Designing a nanobody against an anti-sigma factor antagonist

The target was an anti-sigma factor antagonist from Pseudomonadota: MNIDVDRRDEAIVATVQAPRLDAAQASAFRTALLDVVKDGPTARLVLDLQAVKMIDSSGLGVLVSVLKSMGGRGSIAIAGASAAVQGVFKLTRLDRVFPLHDSVAAALAA

The starting nanobody, numbered sequentially along its chain, was: QVQLQESGGGLVQAGGSLRLSCAASGSVSRIKIAGWYRQAPGKQREFVAISVIDEELEAGSVKGRFTISRDNAKNTVYLQMNSLEPEDTAVYYCNVVERGVSYWGQGTQVTVSA

This is the structural model for those sequences.
Amino acid sequence: MNIDVDRRDEAIVATVQAPRLDAAQASAFRTALLDVVKDGPTARLVLDLQAVKMIDSSGLGVLVSVLKSMGGRGSIAIAGASAAVQGVFKLTRLDRVFPLHDSVAAALAA
Amino acid sequence: QVQLQESGGGLVQAGGSLRLSCAASGSVSRIKIAGWYRQAPGKQREFVAISVIDEELEAGSVKGRFTISRDNAKNTVYLQMNSLEPEDTAVYYCNVVERGVSYWGQGTQVTVSA
Repeated sequence: MNIDVDRRDEAIVATVQAPRLDAAQASAFRTALLDVVKDGPTARLVLDLQAVKMIDSSGLGVLVSVLKSMGGRGSIAIAGASAAVQGVFKLTRLDRVFPLHDSVAAALAA
Repeated sequence: QVQLQESGGGLVQAGGSLRLSCAASGSVSRIKIAGWYRQAPGKQREFVAISVIDEELEAGSVKGRFTISRDNAKNTVYLQMNSLEPEDTAVYYCNVVERGVSYWGQGTQVTVSA
């Protein structure tokens, strides 16, 4: 899975370049994100989902798994998600775990 | 359509334990996303724990004390609550997401006395 990574002093910005985060993509997504966060054990991850058209329970499970691997000091914020993708986070109440922002800039300013 | 029934609430002394159950019935074959939320008087409903596929996560305030689990054969979600504190006093709500619809139980009262 193609994830573009921009490592900054206070955060890692990861841009997911896949249109779907579903069961078919879950293993590759998990492996790619674990690689992104392995060198920053207390990192703040900003996950840019602007290219993502769809996420299901398998994709959400990957996010939970990665957050757990980051320990109690790590965090994941979601940036740039479409209304449809934001709706999945809100329906599942995972917007209480993964804060949603309109843009990467907004997520970094938080 | 899915119906949720919570049980296991009650009055317990600080330091005690309770196990909440949430039985799902109706048009549900396998629970993929389920969670527990709570609402204390005068406060907003807050996240307690969630189970997504094979991953479980608890809120920081209850981590190490509360554990979410599932029995898919019974379509039942549990919340094991240990080392209870008076601040855990609230109505606890079960939530299940099935085929894009969010279902809620009626809630079960948990009261922790000093």

All structures and binding effects described here were predicted by computation, and none is an experimental finding.

Variant 1. The starting design, which served as the first template, received K32R in CDR1 and L57D in CDR2. Predicted binding was greatly reduced. Binder K32 had only grazed target S57, while binder L57 had rested against target V97. The variant could not be placed reliably on the target. Putting a charge beside a valine may have been costly, but the changes were not tested separately.

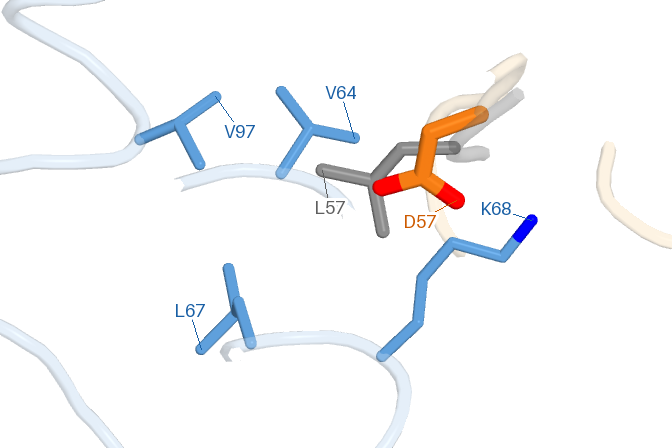
L57D near target V64, L67, K68 and V97, with the old side chain in gray, the new one in orange and target residues in blue. The close-ups each come from a single predicted structure, whose polar contacts are dashed; only those that persist from model to model count as bonds in the text.

Variant 2. Changing CDR2 by I53G, E55D and E56T reduced predicted binding. Glycine, having no side chain, gave up the contact of I53 with target S57. The shorter D55 kept the salt bridge to target R30 but lost the one to K68. T56 retained a backbone hydrogen bond to K68 and added further hydrogen bonding there, which apparently did not offset the losses.

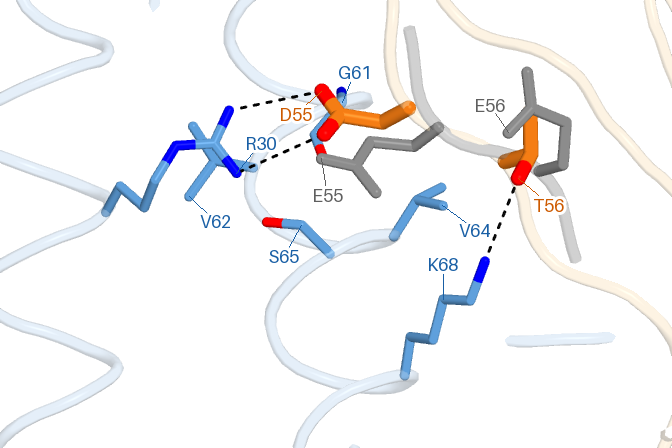
E55D and E56T near target R30, G61, V64, S65 and K68.

Variant 3. S102Q, in CDR3, reduced predicted binding sharply. The serine had scarcely reached target L91, whereas glutamine hydrogen-bonded to its backbone and lay against both L91 and R93. These added contacts did not explain the result.

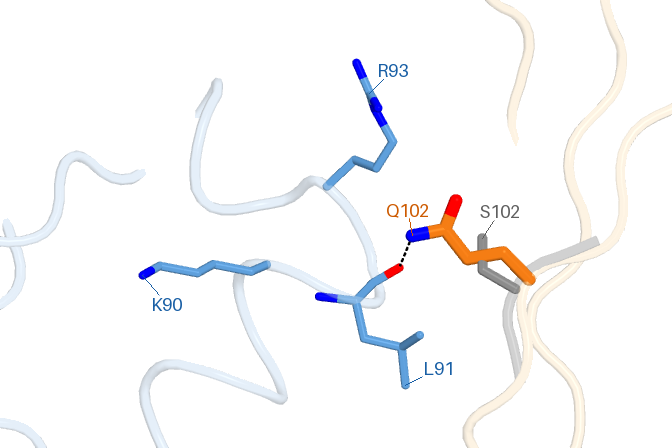
S102Q near target K90, L91 and R93.

Variant 4. With I53L in CDR2, predicted binding improved, and this variant became the template. Isoleucine had touched target S57, and leucine reached the neighboring S58 as well. Leucine is the same size but branches farther from the backbone, which may have fitted this part of the target helix better.

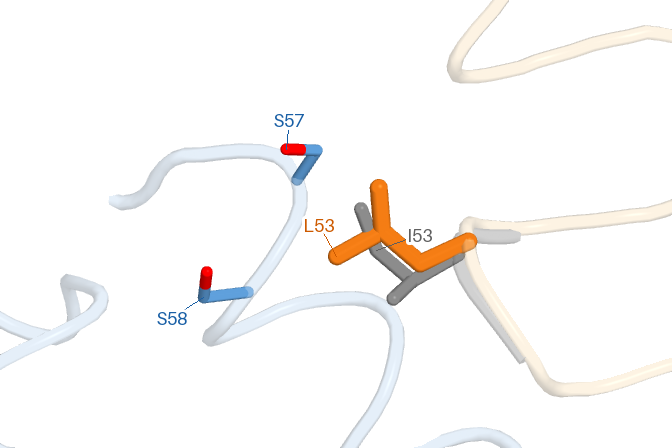
I53L beside target S57 and S58.

Variant 5. The CDR2 change V52N brought a large reduction in predicted binding. Valine had nestled against target L60, G61 and V64, and with asparagine no dependable binding arrangement emerged. A polar amide pressed against this nonpolar surface would probably shed water without gaining hydrogen bonds in return.

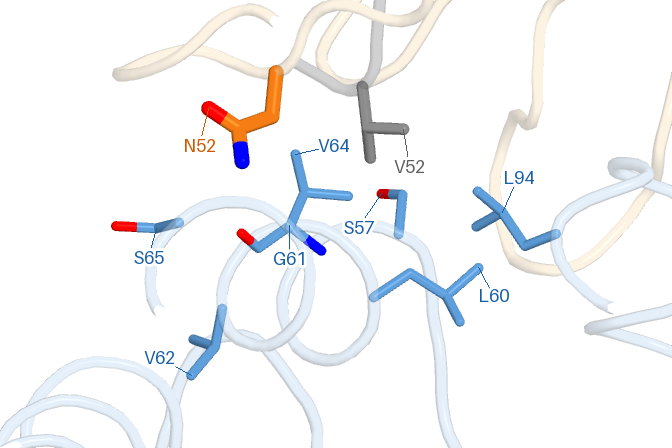
V52N near target L60, G61, V64 and L94.

Variant 6. K32F was introduced in CDR1, and predicted binding was strongly reduced. Both lysine and phenylalanine only brushed target S57, so the contacts offered no explanation. The lysine may have mattered for the loop's own shape or exposure to water.

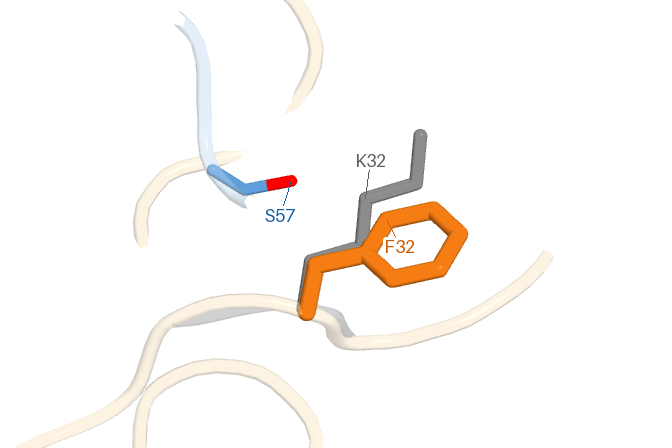
K32F near target S57.

Variant 7. After E56I in CDR2, predicted binding was reduced. The backbone hydrogen bond to target K68 survived, as it did not require a particular side chain. Losing a negative charge near that lysine, with no nonpolar contact gained, was a possible cause.

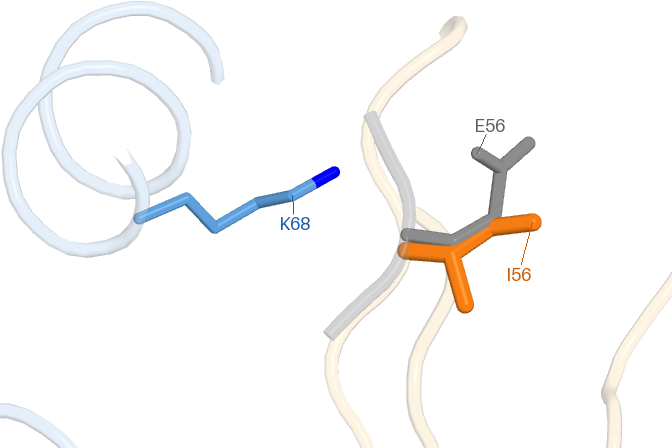
E56I beside target K68.

Variant 8. E55S and L57V in CDR2, together with N95L in CDR3, improved predicted binding, and all were carried forward. S55 gave up the glutamate's salt bridges to target R30 and K68 but hydrogen-bonded to the backbone of G61, staying close to V64 and S65. Binder residue 57 moved from target V97 to V64, L67 and K68. L95 lay against target R93, which asparagine had hardly touched.

Nearby, binder E56 exchanged its backbone bond to target K68 for a salt bridge, and binder I33 left target S57. Framework Y37 shifted from lying against target R93 to bonding with its backbone and contacting R96. The smaller CDR2 side chains may have let the nanobody settle differently, though no single change could be credited.

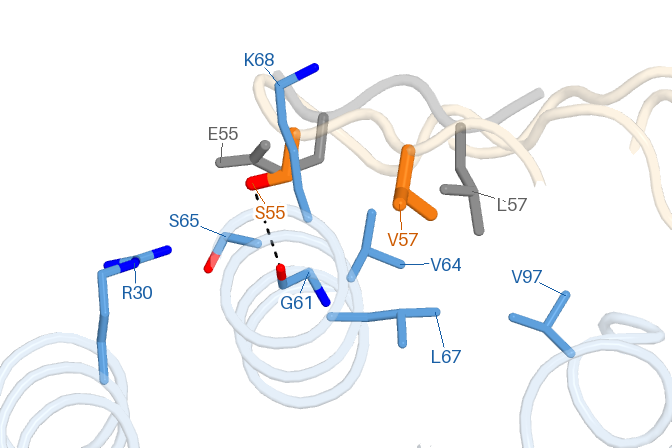
E55S and L57V near target R30, G61, V64, S65, L67, K68 and V97.

Variant 9. E56T in CDR2 was paired with G100Q in CDR3. Predicted binding improved, making this the new template. T56 lost the salt bridge to target K68 and only skimmed V64 and K68, while Q100, like glycine, was marginal to target L91. The contacts did not account for the gain. E56T had also been part of the less favorable variant 2, so its own contribution remained uncertain.

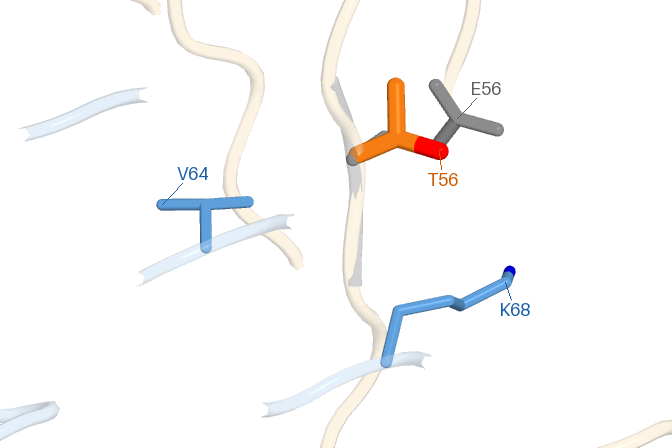
E56T near target V64 and K68.

Variant 10. Combining L53Y in CDR2 with L95I in CDR3 greatly reduced predicted binding. Tyrosine added a hydrogen bond to target S57, and isoleucine stayed against target R93. Binder R45 and T56 also gained hydrogen bonds, but binder V52 lost target V64 and binder S55 lost target S65. The bulky ring or the altered branching may have disturbed the close fit of CDR2.

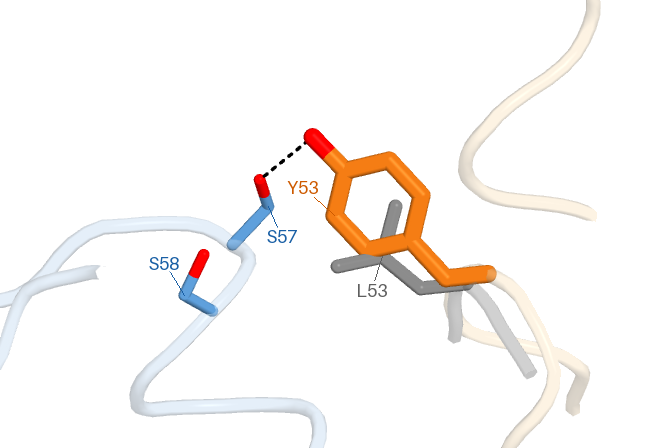
L53Y beside target S57 and S58.

Variant 11. V57M in CDR2 and V97S in CDR3 together caused a large reduction in predicted binding. Methionine kept target L67 but lost V64 and K68. Binder V97 had sat against target T92, which the smaller, polar serine barely reached. CDR1 gained contact with target S57, but binder E58 lost its salt bridge to target K68, and framework Y37 and K63 left target R96 and G71. Both valines may have helped seat the nanobody.

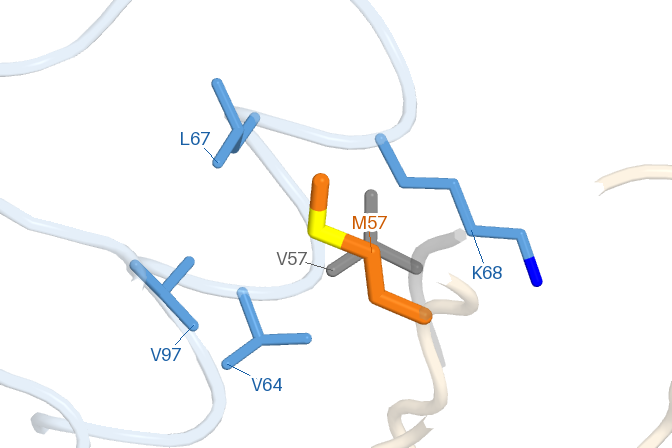
V57M near target V64, L67, K68 and V97.

Variant 12. The changes were I33L in CDR1, E58D in CDR2 and L95N in CDR3, and predicted binding was much reduced. L33 still met target T92. D58 lost the salt bridge to target K68, plausibly because aspartate is shorter, and N95 had little contact with target R93. Binder Y37 also lost target R93 and R96, and binder I50 lost target V64. The cost could not be assigned to one change.

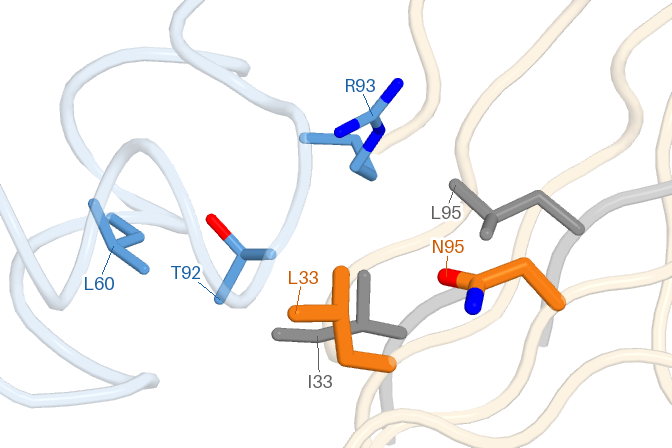
I33L and L95N near target L60, T92 and R93.

Variant 13. S55D in CDR2 with L95N in CDR3 reduced predicted binding. Aspartate formed a salt bridge with target R30 but sacrificed the hydrogen bond to the G61 backbone. Asparagine again made only faint contact with target R93, perhaps because leucine better matches the hydrocarbon stem of arginine. Binder S102 also lost its hydrogen bond to the backbone of target L91.

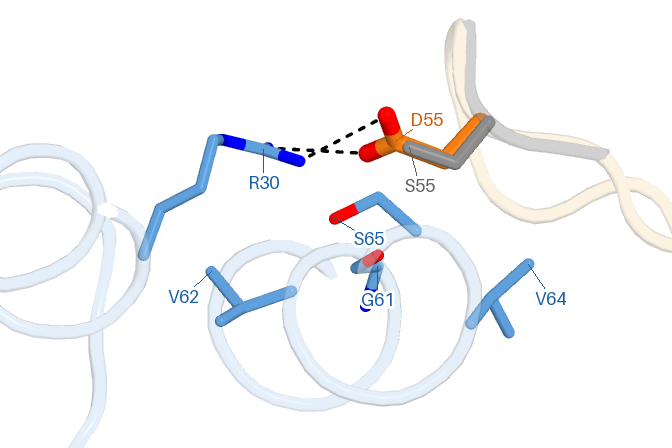
S55D near target R30, G61, V64 and S65.

Variant 14. For I50F in CDR2, predicted binding was reduced. Isoleucine had spanned target V64 and L94, but phenylalanine kept only L94. Although both side chains are hydrophobic, the flat ring probably fitted this space less well.

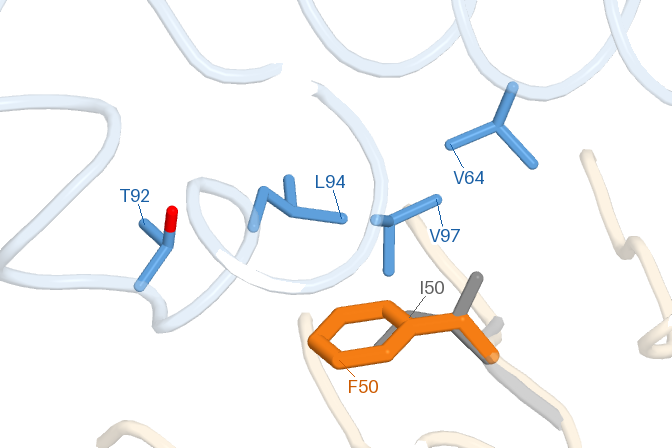
I50F near target V64, T92, L94 and V97.

Variant 15. Q100E, in CDR3, left predicted binding essentially unchanged, so the template kept glutamine. Glutamate made fuller contact with target L91, yet neither this nor the new charge seemed to matter much.

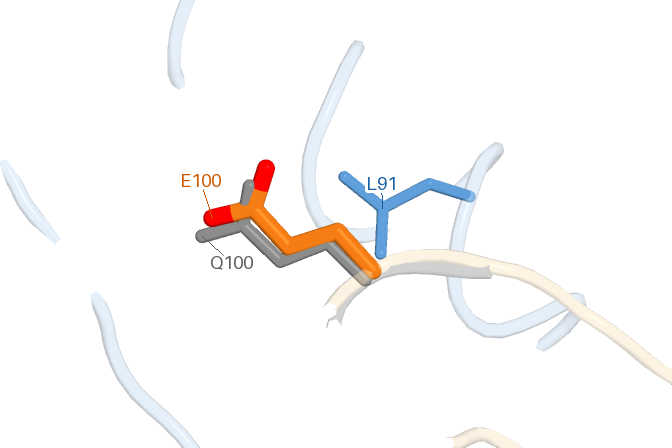
Q100E beside target L91.

Variant 16. CDR2 received S55L, T56I and V57L, and predicted binding was severely reduced. L55 touched only target G61, without the hydrogen bond. I56 made a backbone hydrogen bond to target K68, and binder L57 returned to target V97. Several other starting contacts reappeared, while binder I50 and V52 both lost target V64. The larger side chains seemed to undo the fit reached in variant 8.

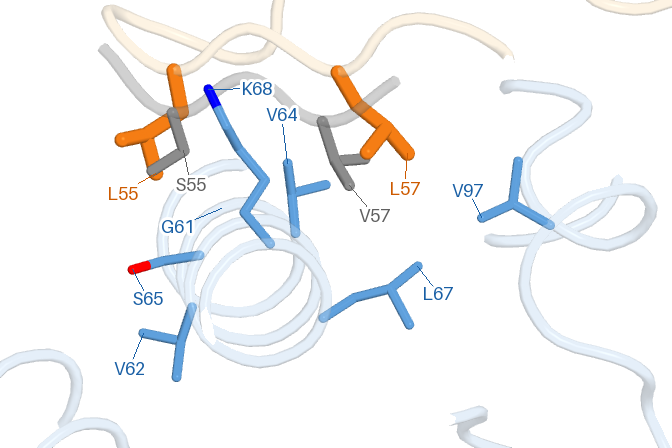
S55L and V57L near target G61, V64, S65, L67, K68 and V97.

The best design overall was variant 9, carrying I53L, E55S, E56T, L57V, N95L and G100Q. Its predicted binding was greatly improved over the start, and its interface was modelled with confidence. Its sequence was: QVQLQESGGGLVQAGGSLRLSCAASGSVSRIKIAGWYRQAPGKQREFVAISVLDSTVEAGSVKGRFTISRDNAKNTVYLQMNSLEPEDTAVYYCLVVERQVSYWGQGTQVTVSA

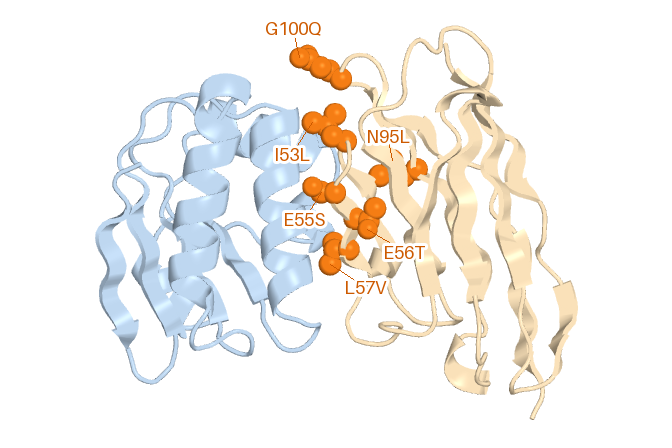
The whole final complex, with the target in pale blue, the binder in pale orange and side chains that differ from the start as orange spheres.

Against this target, the predictions favored a compact CDR2 lying along the helical surface from target S57 to K68. Binder I50, V52 and V57 supplied branched aliphatic side chains around target V64, reaching L60, L67 and L94. Leucine suited binder position 53 beside target S57. The favored combination also had a small hydrogen-bonding serine at 55 against target G61, and a glutamate at 58 long enough to reach target K68.

On the neighboring patch, the preferred design placed binder I33 and V97 against target T92, and binder L95 and W104 against target R93. Binder F47 covered target V97, while binder Y37 and S102 hydrogen-bonded to the target backbone at R93 and L91. Binder position 100 accepted either glutamine or glutamate.

Single changes argued against asparagine at binder position 52, phenylalanine at 32 or 50, isoleucine in place of E56, and glutamine at 102. Combined changes cautioned, less directly, against larger side chains at 55 and 57, tyrosine at 53, and small polar residues at 95 and 97. Overall, the predictions favored a close fit around target V64 over additional hydrogen bonds or salt bridges gained at its expense.